# Mutating a nanobody against a Pantoea fimbrial protein

The target is a fimbrial protein from Pantoea. The site spans several of its strands, neighbouring loops and a helical segment.

Target sequence: MFSKATTLSSLLCGLLLGCLFARDAVAGDPSDRARVTVEGRILDTPCTIDPGSQEQTIRMGATPVGIIARDGAGQPVPFTVRLRDCVLQRFDRRLPDWQGLSITFDGVSDGEDFATKGAAGGVALRISDADGHRAVPGKRLPGMQLVQGDQALAFTLQLVSNHQPLVKGDYHAVIHFGISYF

Starting nanobody: QVQLQESGGGLVQPGGSLRLSCAASGDDPILFVMGWYRQAPGHQRELVAVKYSGGGAIYTESVKGRFTISRDNARKMVYLQMNSLKPEDTAVYYCNAMGIDRRGKNGGVEQYWGQGTQVTVSS

Predicted starting complex, target first:
Amino acid sequence: MFSKATTLSSLLCGLLLGCLFARDAVAGDPSDRARVTVEGRILDTPCTIDPGSQEQTIRMGATPVGIIARDGAGQPVPFTVRLRDCVLQRFDRRLPDWQGLSITFDGVSDGEDFATKGAAGGVALRISDADGHRAVPGKRLPGMQLVQGDQALAFTLQLVSNHQPLVKGDYHAVIHFGISYF
Amino acid sequence: QVQLQESGGGLVQPGGSLRLSCAASGDDPILFVMGWYRQAPGHQRELVAVKYSGGGAIYTESVKGRFTISRDNARKMVYLQMNSLKPEDTAVYYCNAMGIDRRGKNGGVEQYWGQGTQVTVSS
């Protein structure tokens, strides 16, 4: 009887196709996270970046859309990048001591700010250093003095209007940084 | 621990001016941000202006061009010059500062708040 064999084949194909379609669920995209990632070189670096600063998640919390509409921005949220065990003397003793550092934050740009992903619209993320300089994606911030021992670099993260229509929803961004010593 | 003390609030007519001052005292983390927030009755606290120790400033849109924030880092003072005051500016104004913990090991950034000073704009 050909109909029984055909029915079994159709059920098996349907189950396999259903399993394949069920496997396309999105994973690994956290809706309420921000991340800062650290990369460096190991050959001649005066400092170790603290493990807690190498990957950190900044939770911005909920910002009412009316705050962004009224003020153009939410309140600044502080975060740090911590350096440990800094030694100003070079490995090569003929070279002068380390003088300073500069930090670059990089990610997807939205003008001079960082773009967000997710359902929210009309917003971007602004990073400022402790002196108030805006971190433009991929651009080096002004150099700062390197300190012997432990040092914390302080920043603020702010949700800002990008002057596009505001849309409520979740957002996230992945922002990387690099430190150059001189 | 840092203590913040505000001064300069009061009653003023529309179109008038006030200058708020805030002094930081106590054990001294590096205060990399100082500024002003305000809260009117029945409203959430809102940002007014902040000044970074290196000179950068942020203003909320409703005060741009009317308010000027300035700062004396050596004296740990922040000032808010408020011109062309409107009834909508009526609120309690709070000084805020962000500092790096002197010990540098655990928290990183600390925030400090003043007690608030009343600003009233009415005829």

Numbering is sequential along each chain, not an antibody scheme. Initially, the binder's CDR2 meets the target's A130–G132 loop, CDR1 and CDR3 cover the strands around P78 and A154, and the framework reaches R70, D71 and Q75. All structures and outcomes here are computed, and none has been confirmed by experiment.

## Round 1: K105R

K105R leaves predicted binding about the same. In CDR3, lysine only grazes target R82 and arginine finds no lasting partner, so the starting design remains the running best.

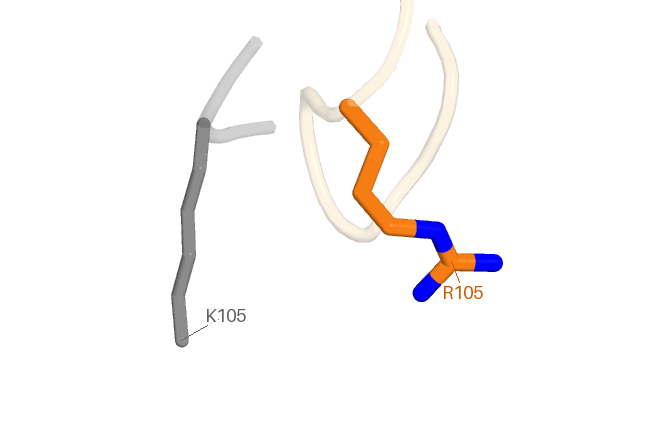
K105R with the old binder overlaid on the new pose, old side chain gray and new orange; target residues, otherwise blue, are too distant to draw. Throughout, dashed lines are the polar contacts of just the one model drawn; a bond that most other predictions lack is treated as absent in the text.

## Round 2: Y52F

With Y52F, the modelled interaction gets weaker. This CDR2 tyrosine lies against target S128, D131, G132 and T156, hydrogen bonding to the last. Phenylalanine lacks the hydroxyl, which may explain the loss, but the variant cannot be placed reliably.

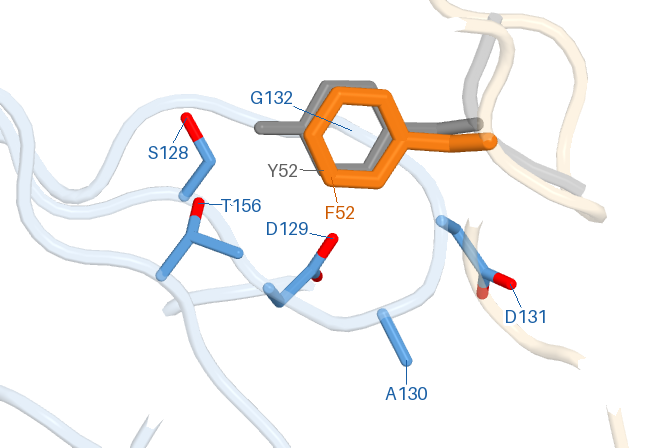
Y52F beside target S128–G132 and T156.

## Round 3: G56V

G56V improves the modelled interface. Glycine in CDR2 only skims target D131 and G132, whereas valine rests against G132, probably filling space beside a residue with no side chain. The mutation is carried forward.

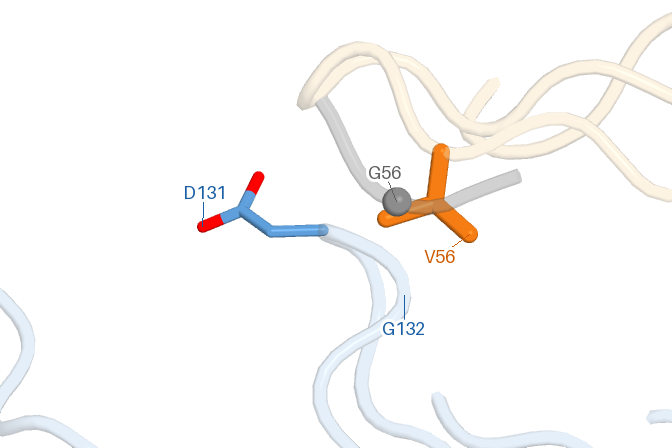
G56V beside target D131 and G132.

## Round 4: Y52M, I58Y and G107S

Together, Y52M, I58Y and G107S make predicted binding far weaker. They replace the tyrosine bonded to target T156, an isoleucine brushing target Q158, and a glycine whose backbone bonds to target T80. The new pose is uncertain, and this round cannot separate their effects.

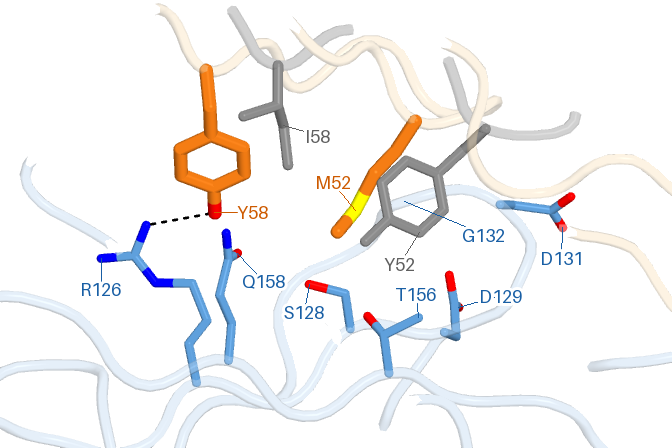
Y52M and I58Y with target residues including R126, T156 and Q158.

## Round 5: V33L

V33L has a large positive predicted effect and joins the running best. In CDR1, valine hardly reaches target T156, while the longer leucine meets target P76, a good nonpolar match.

The framework contacts change too: binder L47 meets target Q75, binder T60 hydrogen bonds to target R70, and the binder's E61 backbone bonds to target D71. Binder E46 also loses its like-charge encounter with D71. Leucine may therefore help by reseating the whole nanobody.

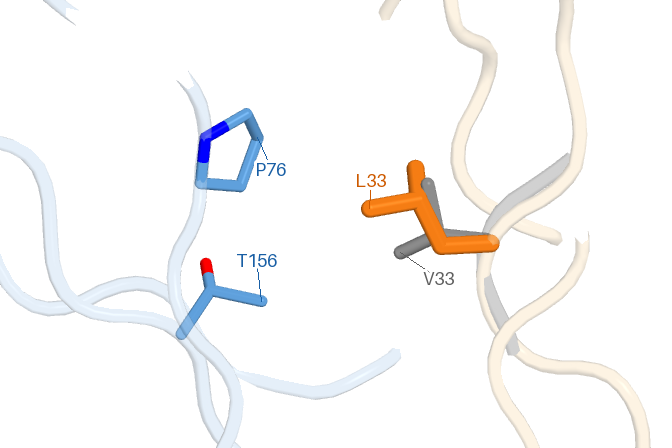
V33L beside target P76 and T156.

## Round 6: Y52G, G54Q and V56P

The modelled interface deteriorates sharply with Y52G, G54Q and V56P. All three CDR2 positions previously lay along the target's A130–G132 loop, G54 only loosely, and no dependable pose emerges now. Losing the tyrosine ring is a plausible cause, though proline could also distort CDR2.

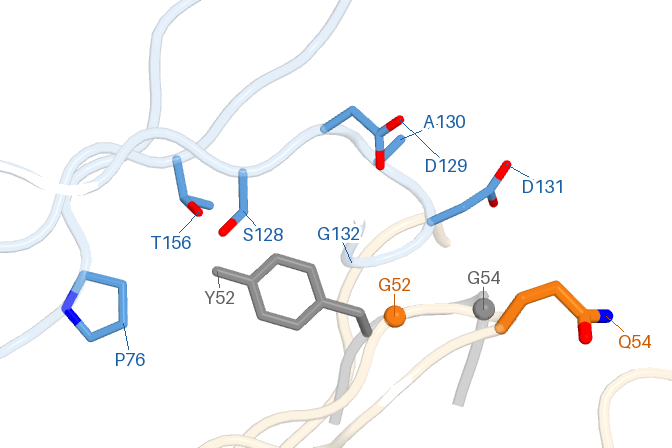
Y52G and G54Q near target P76, S128–G132 and T156.

## Round 7: S53T, G55N and V109P

With S53T, G55N and V109P, the design is less likely to bind, by the model. Binder T53 bonds to the backbone of target A130, as serine did, using its own backbone. Position 55 loses a faint contact with target D131, while P109 keeps valine's target partners, P78–T80.

Elsewhere, the backbone bond of binder G107 moves from target T80 to R82, and binder L47 leaves target Q75. No single mutation can be blamed.

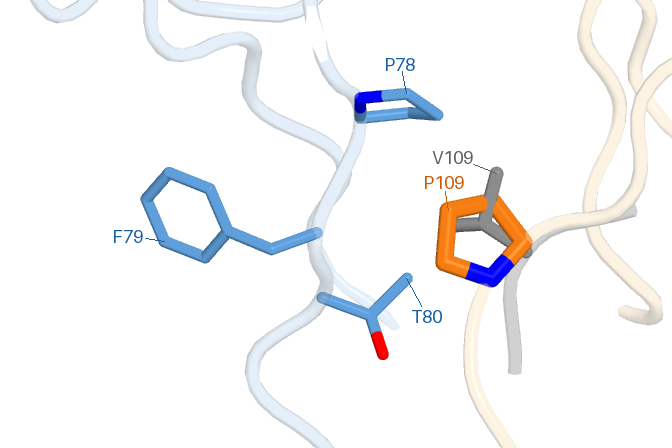
V109P beside target P78, F79 and T80.

## Round 8: S53D

The predicted effect of S53D is negative. Serine hydrogen bonds to the backbone of target A130, whereas aspartate gives up that bond and puts a negative charge near target D131. Repulsion probably contributes, and binder L47 again loses target Q75.

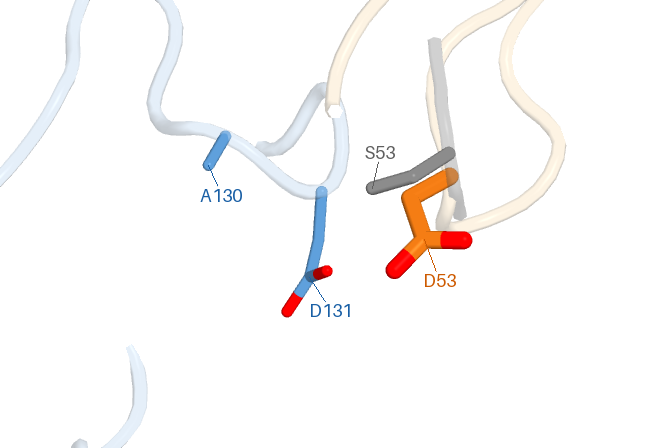
S53D beside target A130 and D131.

## Round 9: F32V, S53T and V56A

Predicted binding is much weaker after F32V, S53T and V56A. In CDR1, V32 keeps target A130 but loses A154. In CDR2, T53 and A56 only skim the target loop that their predecessors held, and binder Y37 and L47 both leave target Q75. Smaller side chains at 32 and 56 may loosen the fit, but no mutation is isolated.

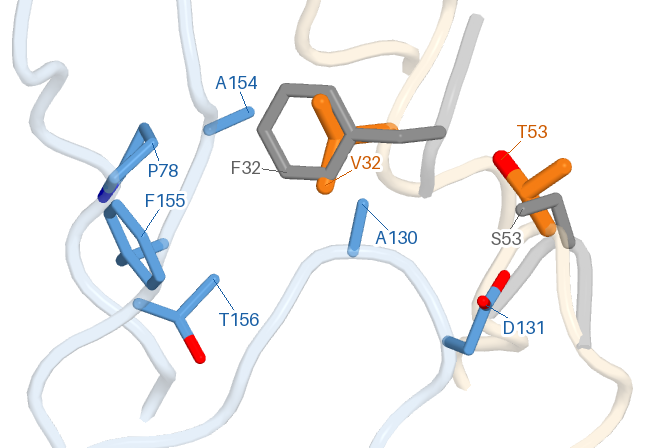
F32V and S53T with target residues including A130, D131 and A154.

## Round 10: K105R

On the current running best, K105R makes no appreciable difference to the modelled interaction. Neither side chain holds a stable target contact, and although binder V109 slips from target T80, there is no evident cost. Lysine stays.

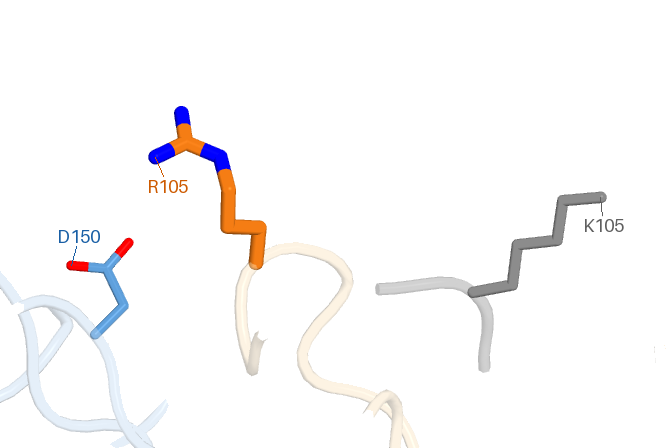
K105R near target D150, with the old binder overlaid on the new pose.

## Round 11: I58L

I58L is essentially neutral for predicted binding and is not kept. Both isomers make only glancing contact with target P76 and Q158, suggesting that this CDR2 position is peripheral.

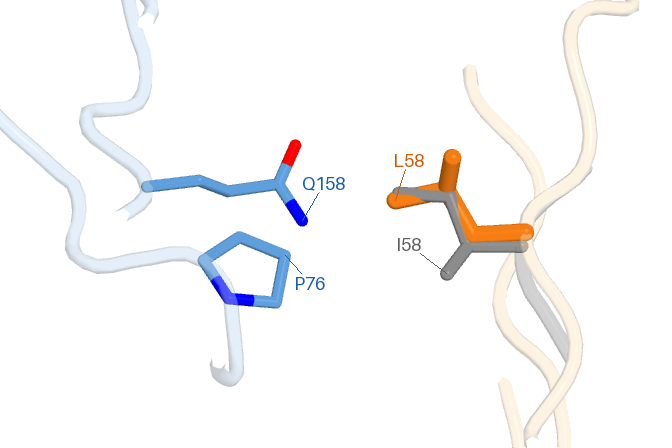
I58L beside target P76 and Q158.

## Round 12: L33R, Y52K and G104Y

L33R, Y52K and G104Y leave the design far less likely to bind, by the model. Charged side chains replace the leucine against target P76 and the tyrosine against target T156, while a bulky ring replaces a CDR3 glycine near target R82. Disrupted packing is plausible, but there is no trustworthy pose to inspect.

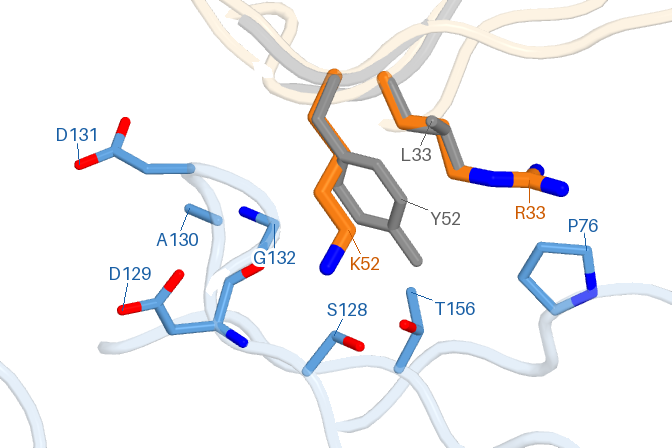
Y52K and L33R overlaid on the earlier design's pose, near target P76, S128–G132 and T156.

## Round 13: K105R, G107A and G108E

The modelled interaction gets stronger with K105R, G107A and G108E, and all three are carried forward. Where lysine had no stable partner, R105 forms salt bridges with target D85 and D150. It also lies against target R84, despite their like charges, and makes a backbone hydrogen bond to it. The backbone bond at binder position 107 switches from target T80 to R82, while position 108 stays marginal.

Nearby, binder I100 gains target T80, binder R102 pairs backbones with target A152, and binder R103 meets target V147. Since K105R alone was neutral, replacing one or both flexible glycines may reshape CDR3 so that arginine can engage.

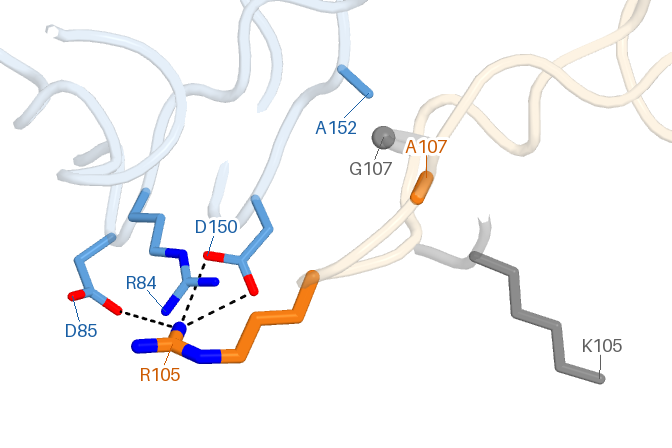
K105R and G107A near target R84, D85, D150 and A152, with the old binder overlaid on the new pose.

## Round 14: I100T

I100T makes the modelled interface deteriorate greatly. This CDR3 isoleucine sits against target T80, A152 and A154, which the smaller, polar threonine scarcely reaches. The new contacts of binder R102 and R103 vanish too, suggesting that nonpolar bulk here supports the loop.

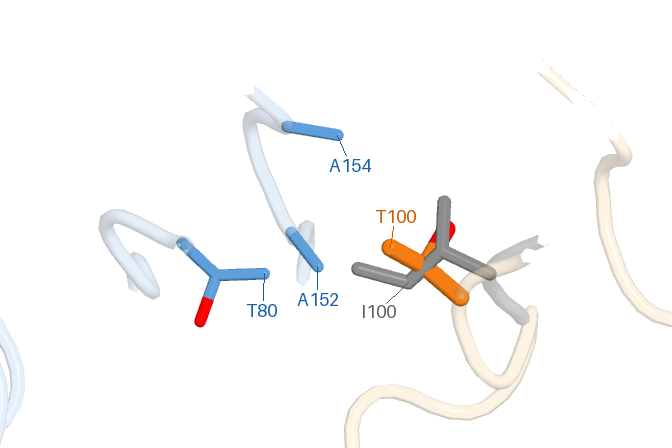
I100T beside target T80, A152 and A154.

## Round 15: Y52M

Y52M alone makes predicted binding far weaker. Flexible methionine offers neither the flat ring that lay along the target loop nor the hydroxyl for target T156. Its own contacts remain unknown because the placement is unreliable.

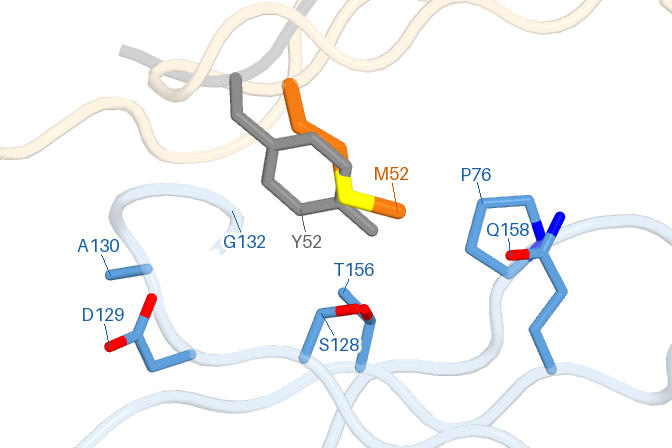
Y52M with target residues including S128, G132 and T156.

## Round 16: Y52T

For Y52T, the predicted effect is strongly negative. Threonine has a hydroxyl but is probably too short to span target S128, D131, G132 and T156 as tyrosine does. Again, the model settles on no convincing arrangement.

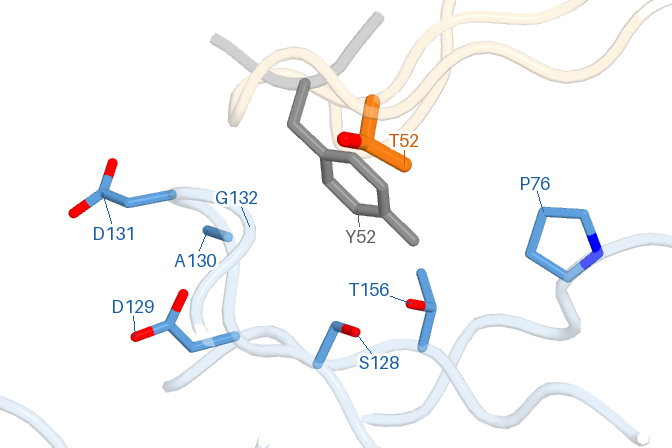
Y52T near target P76, S128–G132 and T156.

## Round 17: Y52R

The modelled interaction gets much weaker with Y52R. Arginine keeps the hydrogen bond to target T156, still touches D131 and G132, and adds a bond to the backbone of D129. However, contact with target S128 disappears, binder S53 loses its hydrogen bonds, and binder V56 leaves target G132. The T156 bond alone appears insufficient without tyrosine's shape.

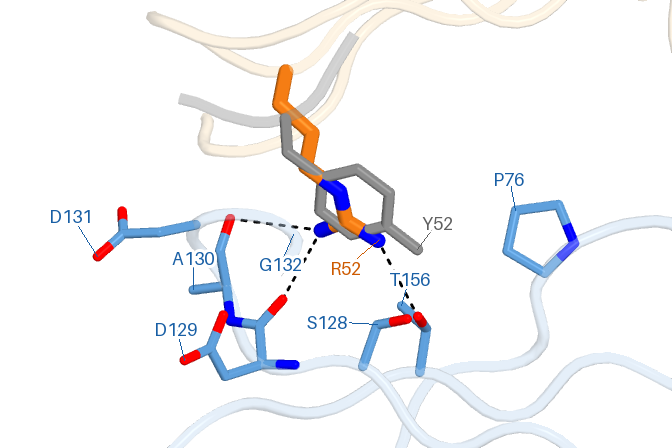
Y52R near target P76, S128–G132 and T156.

## The final design

The overall best is the design from round 13, carrying V33L, G56V, K105R, G107A and G108E. Its predicted binding is far stronger than the starting design's, and its interface is modelled with confidence.

Final sequence: QVQLQESGGGLVQPGGSLRLSCAASGDDPILFLMGWYRQAPGHQRELVAVKYSGGVAIYTESVKGRFTISRDNARKMVYLQMNSLKPEDTAVYYCNAMGIDRRGRNAEVEQYWGQGTQVTVSS

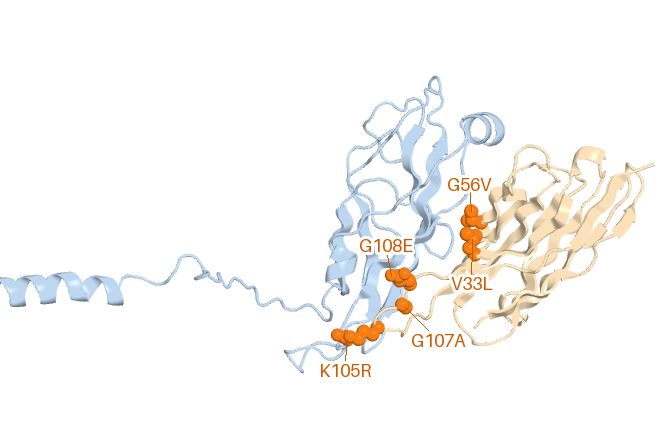
The final complex, with the target pale blue, the binder pale orange and side chains changed from the start as orange spheres.

## What this target wants from a binder

Against the target's A130–G132 loop, the predictions favor tyrosine at binder position 52, where every replacement fares worse, supported by serine at 53 and valine at 56. They also favor nonpolar bulk: leucine at 33 against target P76, and isoleucine at 100 over target T80, A152 and A154. Binder F32 probably contributes too, though it is never changed alone.

Arginine at binder position 105 suits the acidic target residues D85 and D150, but the predicted gain appears only in combination with G107A and G108E. The predictions argue against replacing binder Y52, putting a negative charge at 53 beside target D131, or using a small polar side chain at 100.